# A nanobody against an arthropod fibronectin type-III domain

The binder covers a patch of strands and loops on a fibronectin type-III domain-containing protein from an arthropod. The patch combines a proline-rich stretch with a neighbouring sheet of aromatic, aliphatic and polar side chains.

Target sequence: MALPYSPTNLRISDVTPTSVYLSWIYDGPIEDLRYFVIQYKAKDSNSNYEEISGVSTHFYTVTKLNPYTEYEFYVLAENHAGRGPPSVPAFMTTGETGD

Starting nanobody: EVQLVESGGGLVQAGGSLRLSCAASGFTGSIIMMYWYRQAPGKEREWVAAISNSGRTFYADSVKGRFTISRDNSKNTVYLQMNSLKPEDTAVYYCNVGVLVSTFLTRQYWGQGTQVTVSS

Structure prediction before any mutation:
Amino acid sequence: MALPYSPTNLRISDVTPTSVYLSWIYDGPIEDLRYFVIQYKAKDSNSNYEEISGVSTHFYTVTKLNPYTEYEFYVLAENHAGRGPPSVPAFMTTGETGD
Amino acid sequence: EVQLVESGGGLVQAGGSLRLSCAASGFTGSIIMMYWYRQAPGKEREWVAAISNSGRTFYADSVKGRFTISRDNSKNTVYLQMNSLKPEDTAVYYCNVGVLVSTFLTRQYWGQGTQVTVSS
Repeated sequence: MALPYSPTNLRISDVTPTSVYLSWIYDGPIEDLRYFVIQYKAKDSNSNYEEISGVSTHFYTVTKLNPYTEYEFYVLAENHAGRGPPSVPAFMTTGETGD
Repeated sequence: EVQLVESGGGLVQAGGSLRLSCAASGFTGSIIMMYWYRQAPGKEREWVAAISNSGRTFYADSVKGRFTISRDNSKNTVYLQMNSLKPEDTAVYYCNVGVLVSTFLTRQYWGQGTQVTVSS
């Protein structure tokens, strides 16, 4: 069984100090697709990537981010064979507090 | 105008190693992602590994621990170090790169492939 395709056109919008809205396109096989996985972290941090799994939509609002912080985001699809290749990453700096 | 040239394929016995390269040229913009895929005779093309411009690496479970992806940004080149090779690794190996060509546009380009054959 082949792994799923990478998601494409990962975009970030609706940026606030603590959240961003992600959207993407998936043109791969859907019959065996389980869900999407979002991975992200603050760019230049030494922390591990945060992970949100079980996403059944082609969009998601990531919350509880630090203000005025640049984040790196990837999306990947998962099926029974495992996780496919990640999307090309998107980057976004969250808003400042008190905006 | 964009060219991706894979090299380093060949014939090797099981348990051996090979190092593949893919050099990218003729593009405008920044290479953000570099991927390796492979296709065995009679099978669908499958993803093998990826590396981002930040240096983060990703591997398919079938190659994790045996293959290492790396890149040299000064040469716009991606590498695949393949160790502990098995006959089931026999395939044509393709590179694919994602290039950011404008603020909102990424393009992906494919190489023509290099043959890897692992004999028992």

Numbering is sequential along each chain and follows no antibody scheme. The structures and binding effects described here are all computed, and none has been measured. Each mutant is made from and compared with the reference, meaning the best design so far.

## CDR2 across the sheet

The first mutant swaps binder Phe58 to Leu, removing a ring that rests on target Tyr74, Leu76 and Pro86. This is predicted to weaken binding sharply. The model cannot place the mutant with confidence. Leucine is still hydrophobic, so the site probably needs the breadth of a flat ring.

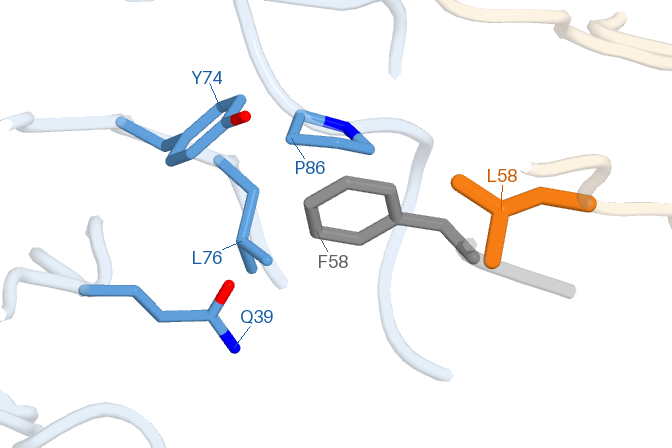
Phe58 to Leu near target Tyr74, Leu76 and Pro86, with the old side chain gray, the new one orange and target residues blue. Here and below, any dashes link polar atoms that lie close in one sampled model; the text goes by what most predictions agree on, which may be fewer bonds.

Next come Ser52 to Thr and Phe58 to Asn. Binder Ser52 lies against target Tyr74 and hydrogen bonds to it, alongside the Phe58 contact. Predicted binding is much weaker, and no reliable pose emerges. A small amide seems a poor cover for a hydrophobic patch, though either swap could be responsible.

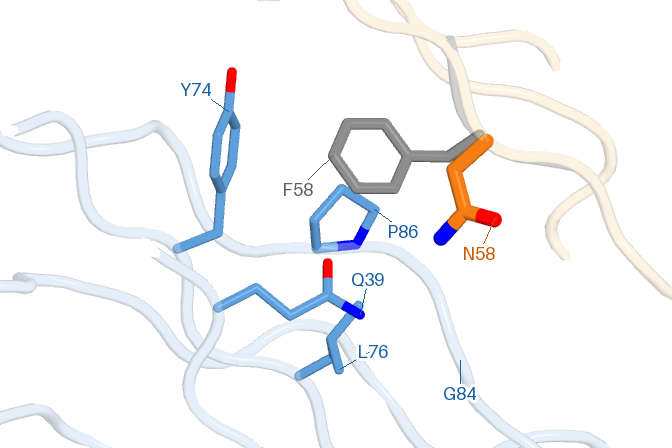
Phe58 to Asn, laid onto the reference pose, near target Tyr74, Leu76 and Pro86.

Ser54 to Thr changes the binder's hydrogen-bond partner for target Glu72, while Phe58 to Tyr adds a hydroxyl to the ring over Leu76. The pair is predicted to weaken binding greatly. The nanobody shifts, leaving Thr54 without a steady partner and Tyr58 on Pro86 alone. Binder Ser52 loses its bond to Tyr74, and new contacts with target Tyr5, Val88 and Phe91 apparently do not compensate. The hydroxyl may fit badly, but it is not tested alone.

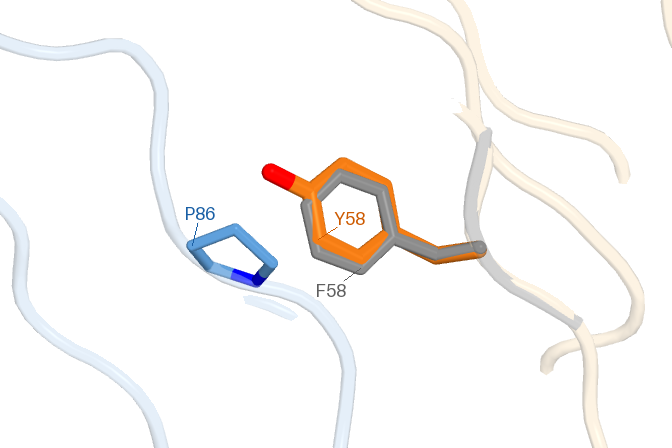
Phe58 to Tyr beside target Pro86, with the old binder laid onto the new pose.

Ser54 to Glu puts an acid where the binder had a hydroxyl bonded to target Glu72. Predicted binding hardly changes. Glu54 forms a salt bridge with target Lys43 but sits near the like charge of Glu72, and binder Ser52 lets go of Tyr74. The gain and losses plausibly cancel.

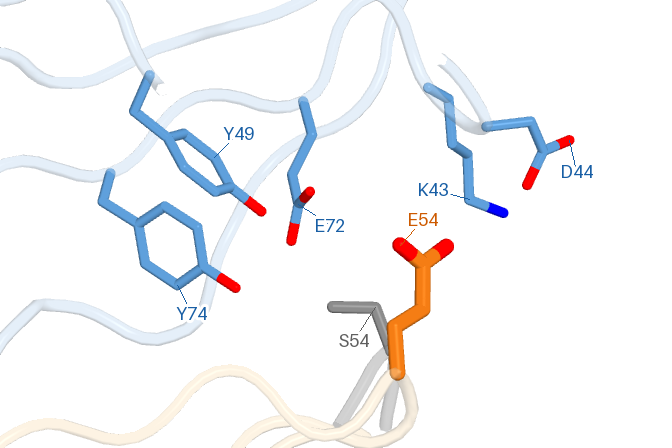
Ser54 to Glu among target Lys43, Glu72 and Tyr74.

## CDR3 and the central hydrophobic contacts

Leu100 to Ala and Gln108 to Asn shorten two CDR3 side chains that have no steady hold on the target. The mutant is predicted to bind about as well as the reference. Neither replacement finds a partner, which probably explains the indifference.

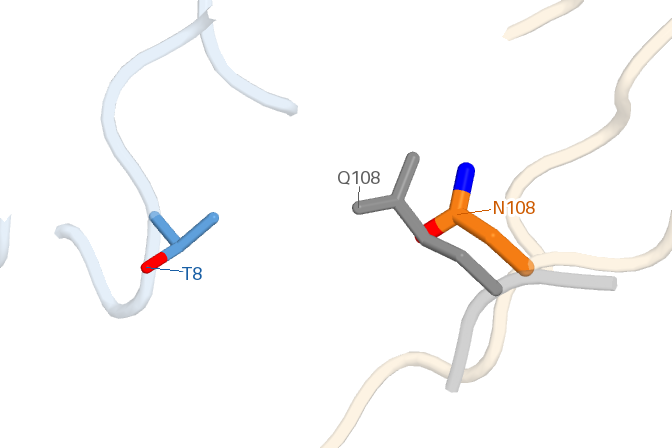
Gln108 to Asn near target Thr8.

Binder Met33 lies on target Val88 and Pro89, and binder Phe104 on target Arg11. Swapping both to Trp is predicted to weaken binding severely. The complex has no dependable pose. An indole may be too bulky where flexible methionine fits, although Trp104 could also be the cause.

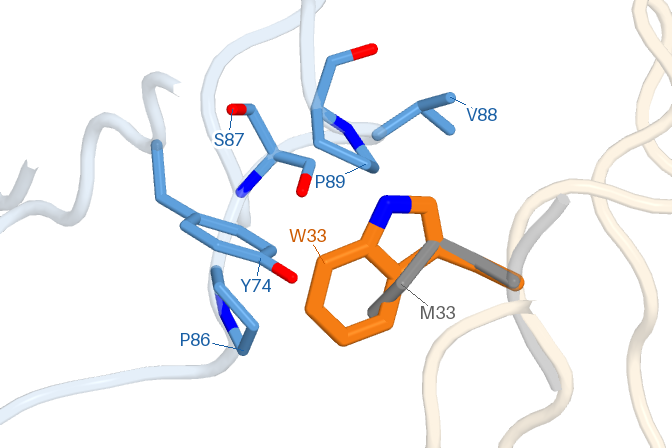
Met33 to Trp, laid onto the reference pose, near target Pro86, Val88 and Pro89.

Phe58 to Leu returns with Phe104 to Tyr, altering the binder's rings on the Tyr74 patch and on Arg11. A large loss of binding is predicted. In a shifted pose, Leu58 keeps only Pro86, while Tyr104 touches target Met92 and makes a backbone-to-backbone hydrogen bond with Ile12. The Ser52 bond to Tyr74 is gone. Since Leu58 is damaging alone, this says little about Tyr104.

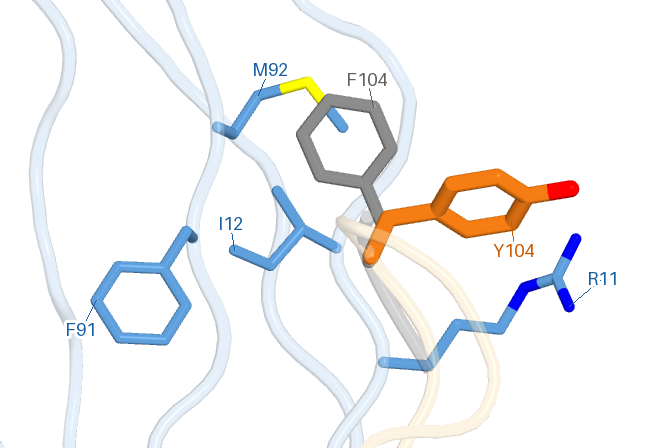
Phe104 to Tyr near target Arg11, Ile12 and Met92, with the old binder laid onto the new pose.

## Around Tyr74, Glu72 and Pro86

Ser52 to Thr, now alone, adds a methyl group to the binder residue that hydrogen bonds to target Tyr74. Even this is predicted to weaken binding sharply. Thr52 still touches the ring but loses the bond, and binder Ser54 loses its own to Glu72. The branch probably disturbs a closely fitted turn.

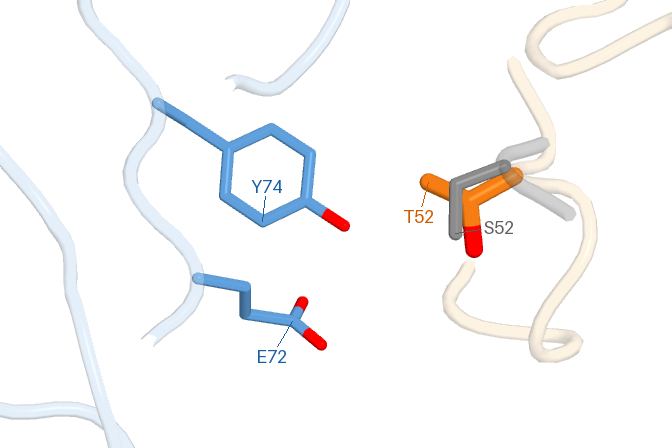
Ser52 to Thr beside target Glu72 and Tyr74.

Ser52 to Leu with Ser54 to Met replaces the hydroxyls bonded to target Tyr74 and Glu72 with larger nonpolar groups. The predicted result is far weaker binding. No pose is trustworthy, and both crowding and the missing hydrogen bonds are reasonable suspects.

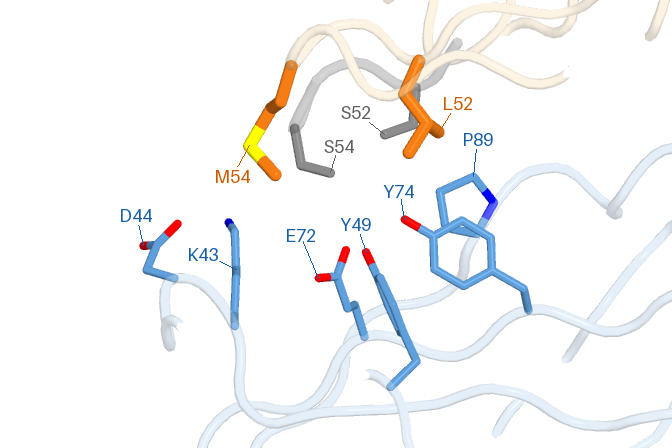
Ser52 to Leu and Ser54 to Met near target Lys43, Glu72 and Tyr74.

Ala50 to Gln enlarges a binder residue tucked against target Pro86, and Phe104 to Tyr again changes the ring on Arg11. Together they are predicted to weaken binding heavily. The model settles on no convincing arrangement. Glutamine may lack room beside the proline, but the two effects cannot be separated.

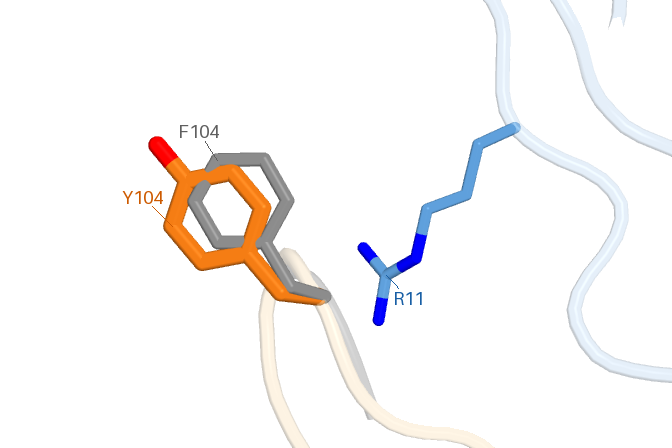
Phe104 to Tyr, laid onto the reference pose, beside target Arg11.

Ser54 to Thr is now paired with Arg56 to Val. Binder Ser54 bonds to target Glu72, while Arg56 bonds to Gln39 and lies along Tyr49 and Tyr74. This mutant is predicted to strengthen binding, and it becomes the reference. Thr54 keeps the Glu72 bond and adds packing on target Lys43 and Phe91. Val56 gives up Gln39 but still touches the tyrosines. Threonine's methyl may fill spare room, which would suggest that Tyr58 caused the earlier loss with Thr54, though this mutant alone cannot assign the credit.

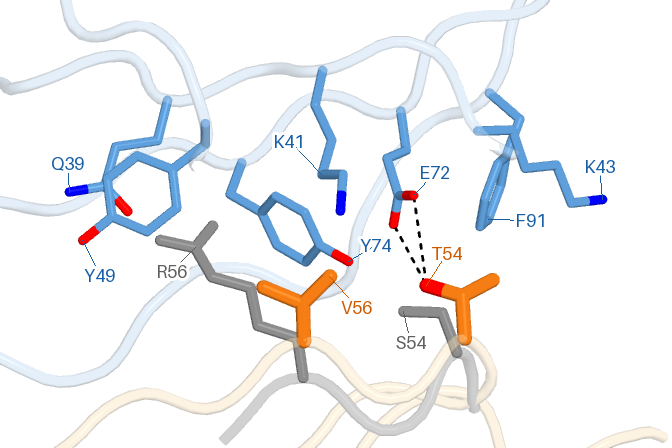
Ser54 to Thr and Arg56 to Val among target Gln39, Lys43, Tyr49, Glu72, Tyr74 and Phe91.

## Beside Val88 and Pro89

Ile32 to Leu reshapes a CDR1 side chain sitting on target Val88 and Pro89. Stronger binding is predicted, and Leu32 is carried forward with Thr54 and Val56. Leucine keeps the same partners, while neighbouring binder Met33 now also reaches target Tyr74 and Pro86. Moving the branch away from the backbone may let the loop settle closer.

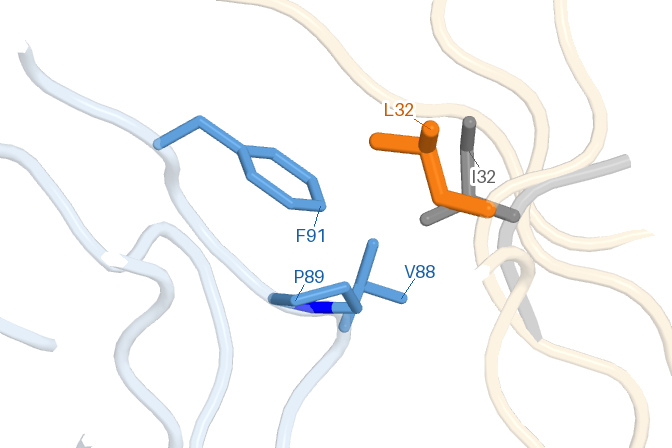
Ile32 to Leu near target Val88, Pro89 and Phe91.

Gln108 to Asn trims a binder side chain that only grazes target Val88 in this reference. It leaves predicted binding essentially unchanged. Asn108 has no steady contact, so the lost touch was probably worth little.

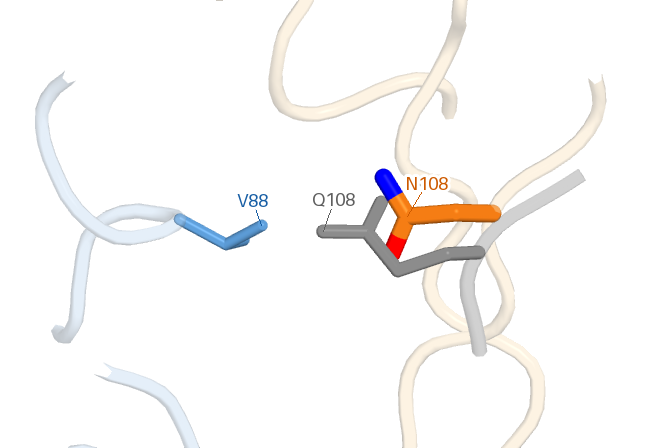
Gln108 to Asn beside target Val88.

## The Tyr74 and Gln39 face and its surroundings

Val56 to Arg restores the long side chain where binder valine now touches just target Tyr74, and Leu100 to Ala shortens a residue with no steady partner. The predicted effect is negligible. Arg56 regains Gln39 and Tyr49, and binder Asn53 meets Phe91. However, binder Trp47 loses Pro86 and Thr54 loses Lys43, which looks like an even trade. Ala100 stays out of contact.

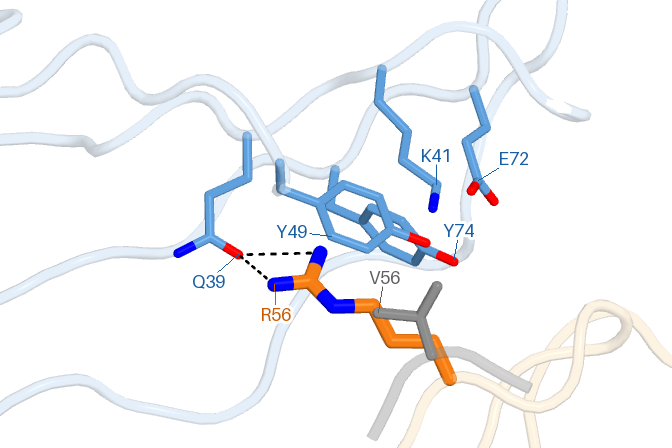
Val56 to Arg near target Gln39, Tyr49 and Tyr74.

Leu100 to Ala alone tests that unengaged CDR3 position. Binding is predicted to stay much the same. Alanine also finds no partner, and binder Thr54 loses some packing on target Glu72 at no apparent cost.

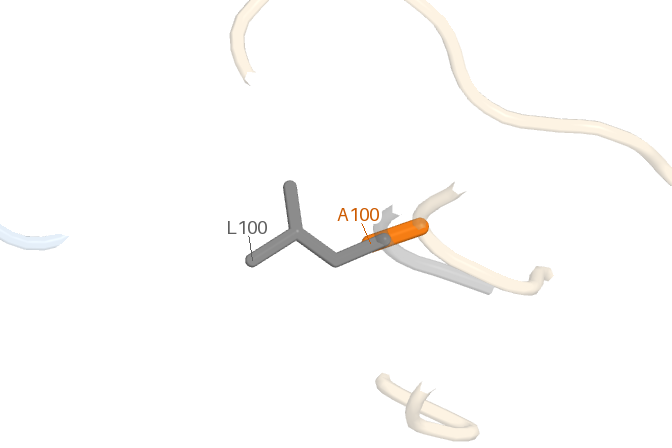
Leu100 to Ala, with no target residue close enough to draw.

Val56 to Arg is then combined with Gln108 to Asn, changing the binder's contact on Tyr74 and its light touch on Val88. Predicted binding holds level. Arg56 again reaches Gln39 and Tyr49, and Asn108 brushes Val88. Lost packing by binder Trp47 and Thr54 probably offsets what arginine adds.

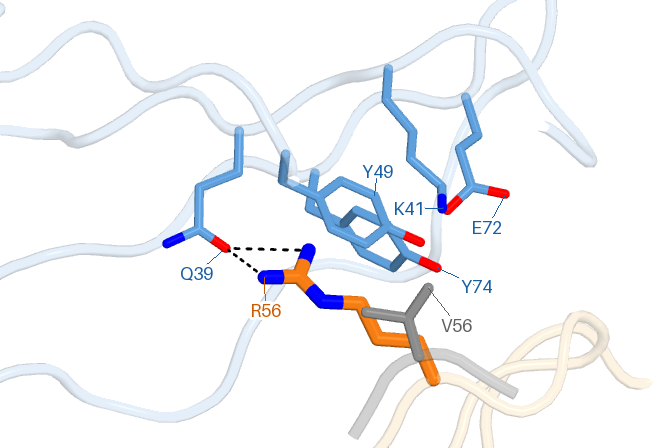
Val56 to Arg beside target Gln39, Tyr49 and Tyr74.

Binder Tyr35 lies on target Pro85 and hydrogen bonds to the backbone of Pro86, while Ser52 bonds to Tyr74. Swapping Tyr35 to Asn and Ser52 to Gly is predicted to weaken binding drastically. Asn35 makes no lasting contact, and Gly52 scarcely reaches Tyr74. Both seem too short for the original interactions, though their shares of the loss are unknown.

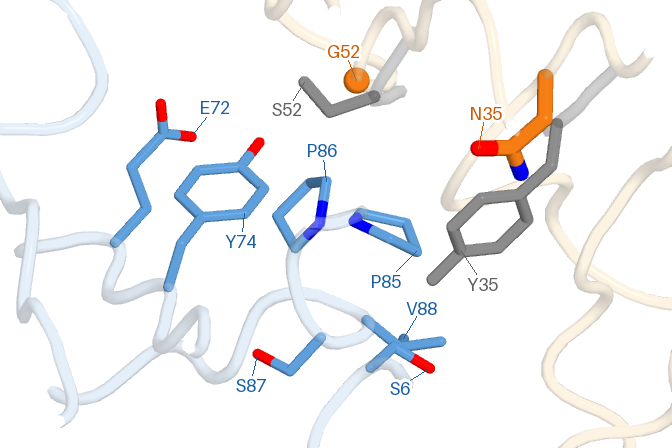
Tyr35 to Asn and Ser52 to Gly near target Tyr74, Pro85 and Pro86.

Val56 to Arg on its own replaces the binder's compact contact with target Tyr74. No real change in binding is predicted. Arg56 bonds to Gln39 and lies along both tyrosines, binder Asn53 gains Phe91, and Trp47 loses Pro86. Because either residue serves here, Thr54 is the likelier source of the earlier paired gain.

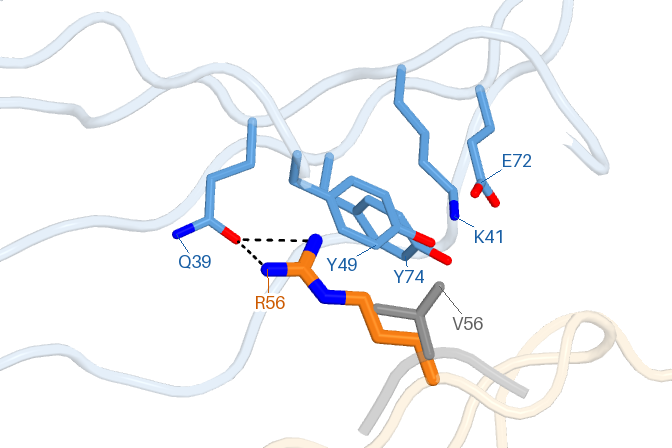
Val56 to Arg against target Gln39, Tyr49 and Tyr74.

## What the surface asks of a binder

The best design carries Ile32 to Leu, Ser54 to Thr and Arg56 to Val. It is predicted to bind much more strongly than the starting nanobody, with a confidently modelled interface.

Final nanobody: EVQLVESGGGLVQAGGSLRLSCAASGFTGSILMMYWYRQAPGKEREWVAAISNTGVTFYADSVKGRFTISRDNSKNTVYLQMNSLKPEDTAVYYCNVGVLVSTFLTRQYWGQGTQVTVSS

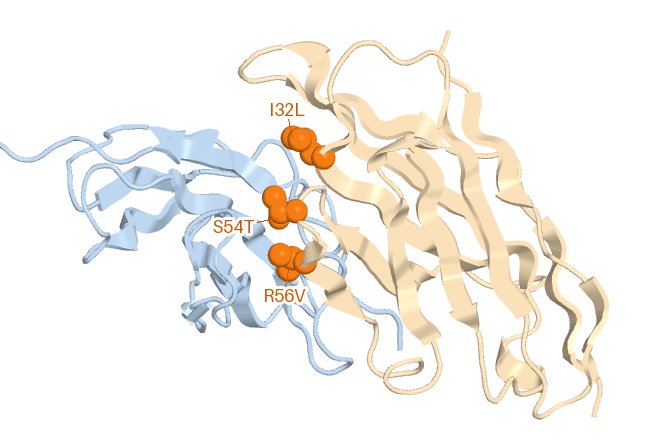
The final complex, with the target pale blue, the binder pale orange and the side chains that differ from the start as orange spheres.

The predictions favor close hydrophobic cover of target Tyr74, Leu76 and the stretch from Pro85 to Pro89. On the binder, that means phenylalanine at 58 and leucine at 32, supported by Met33, Tyr35, Trp47 and Ala50. They also favor small hydroxyl side chains in CDR2: serine at 52 for target Tyr74, and threonine at 54 to bond with Glu72 while packing on Lys43 and Phe91. Binder position 56 accepts valine or arginine, and shortening 100 or 108 makes little difference.

The clearest swaps to avoid are Phe58 to Leu and Ser52 to Thr, each predicted to be very costly alone. Enlarging Met33, Ala50 or Phe104, or shrinking Tyr35, also warrants caution, though those losses appear only in paired swaps. A new salt bridge or hydrogen bond at the rim brings no predicted gain in these mutants, where it comes at the expense of existing contacts.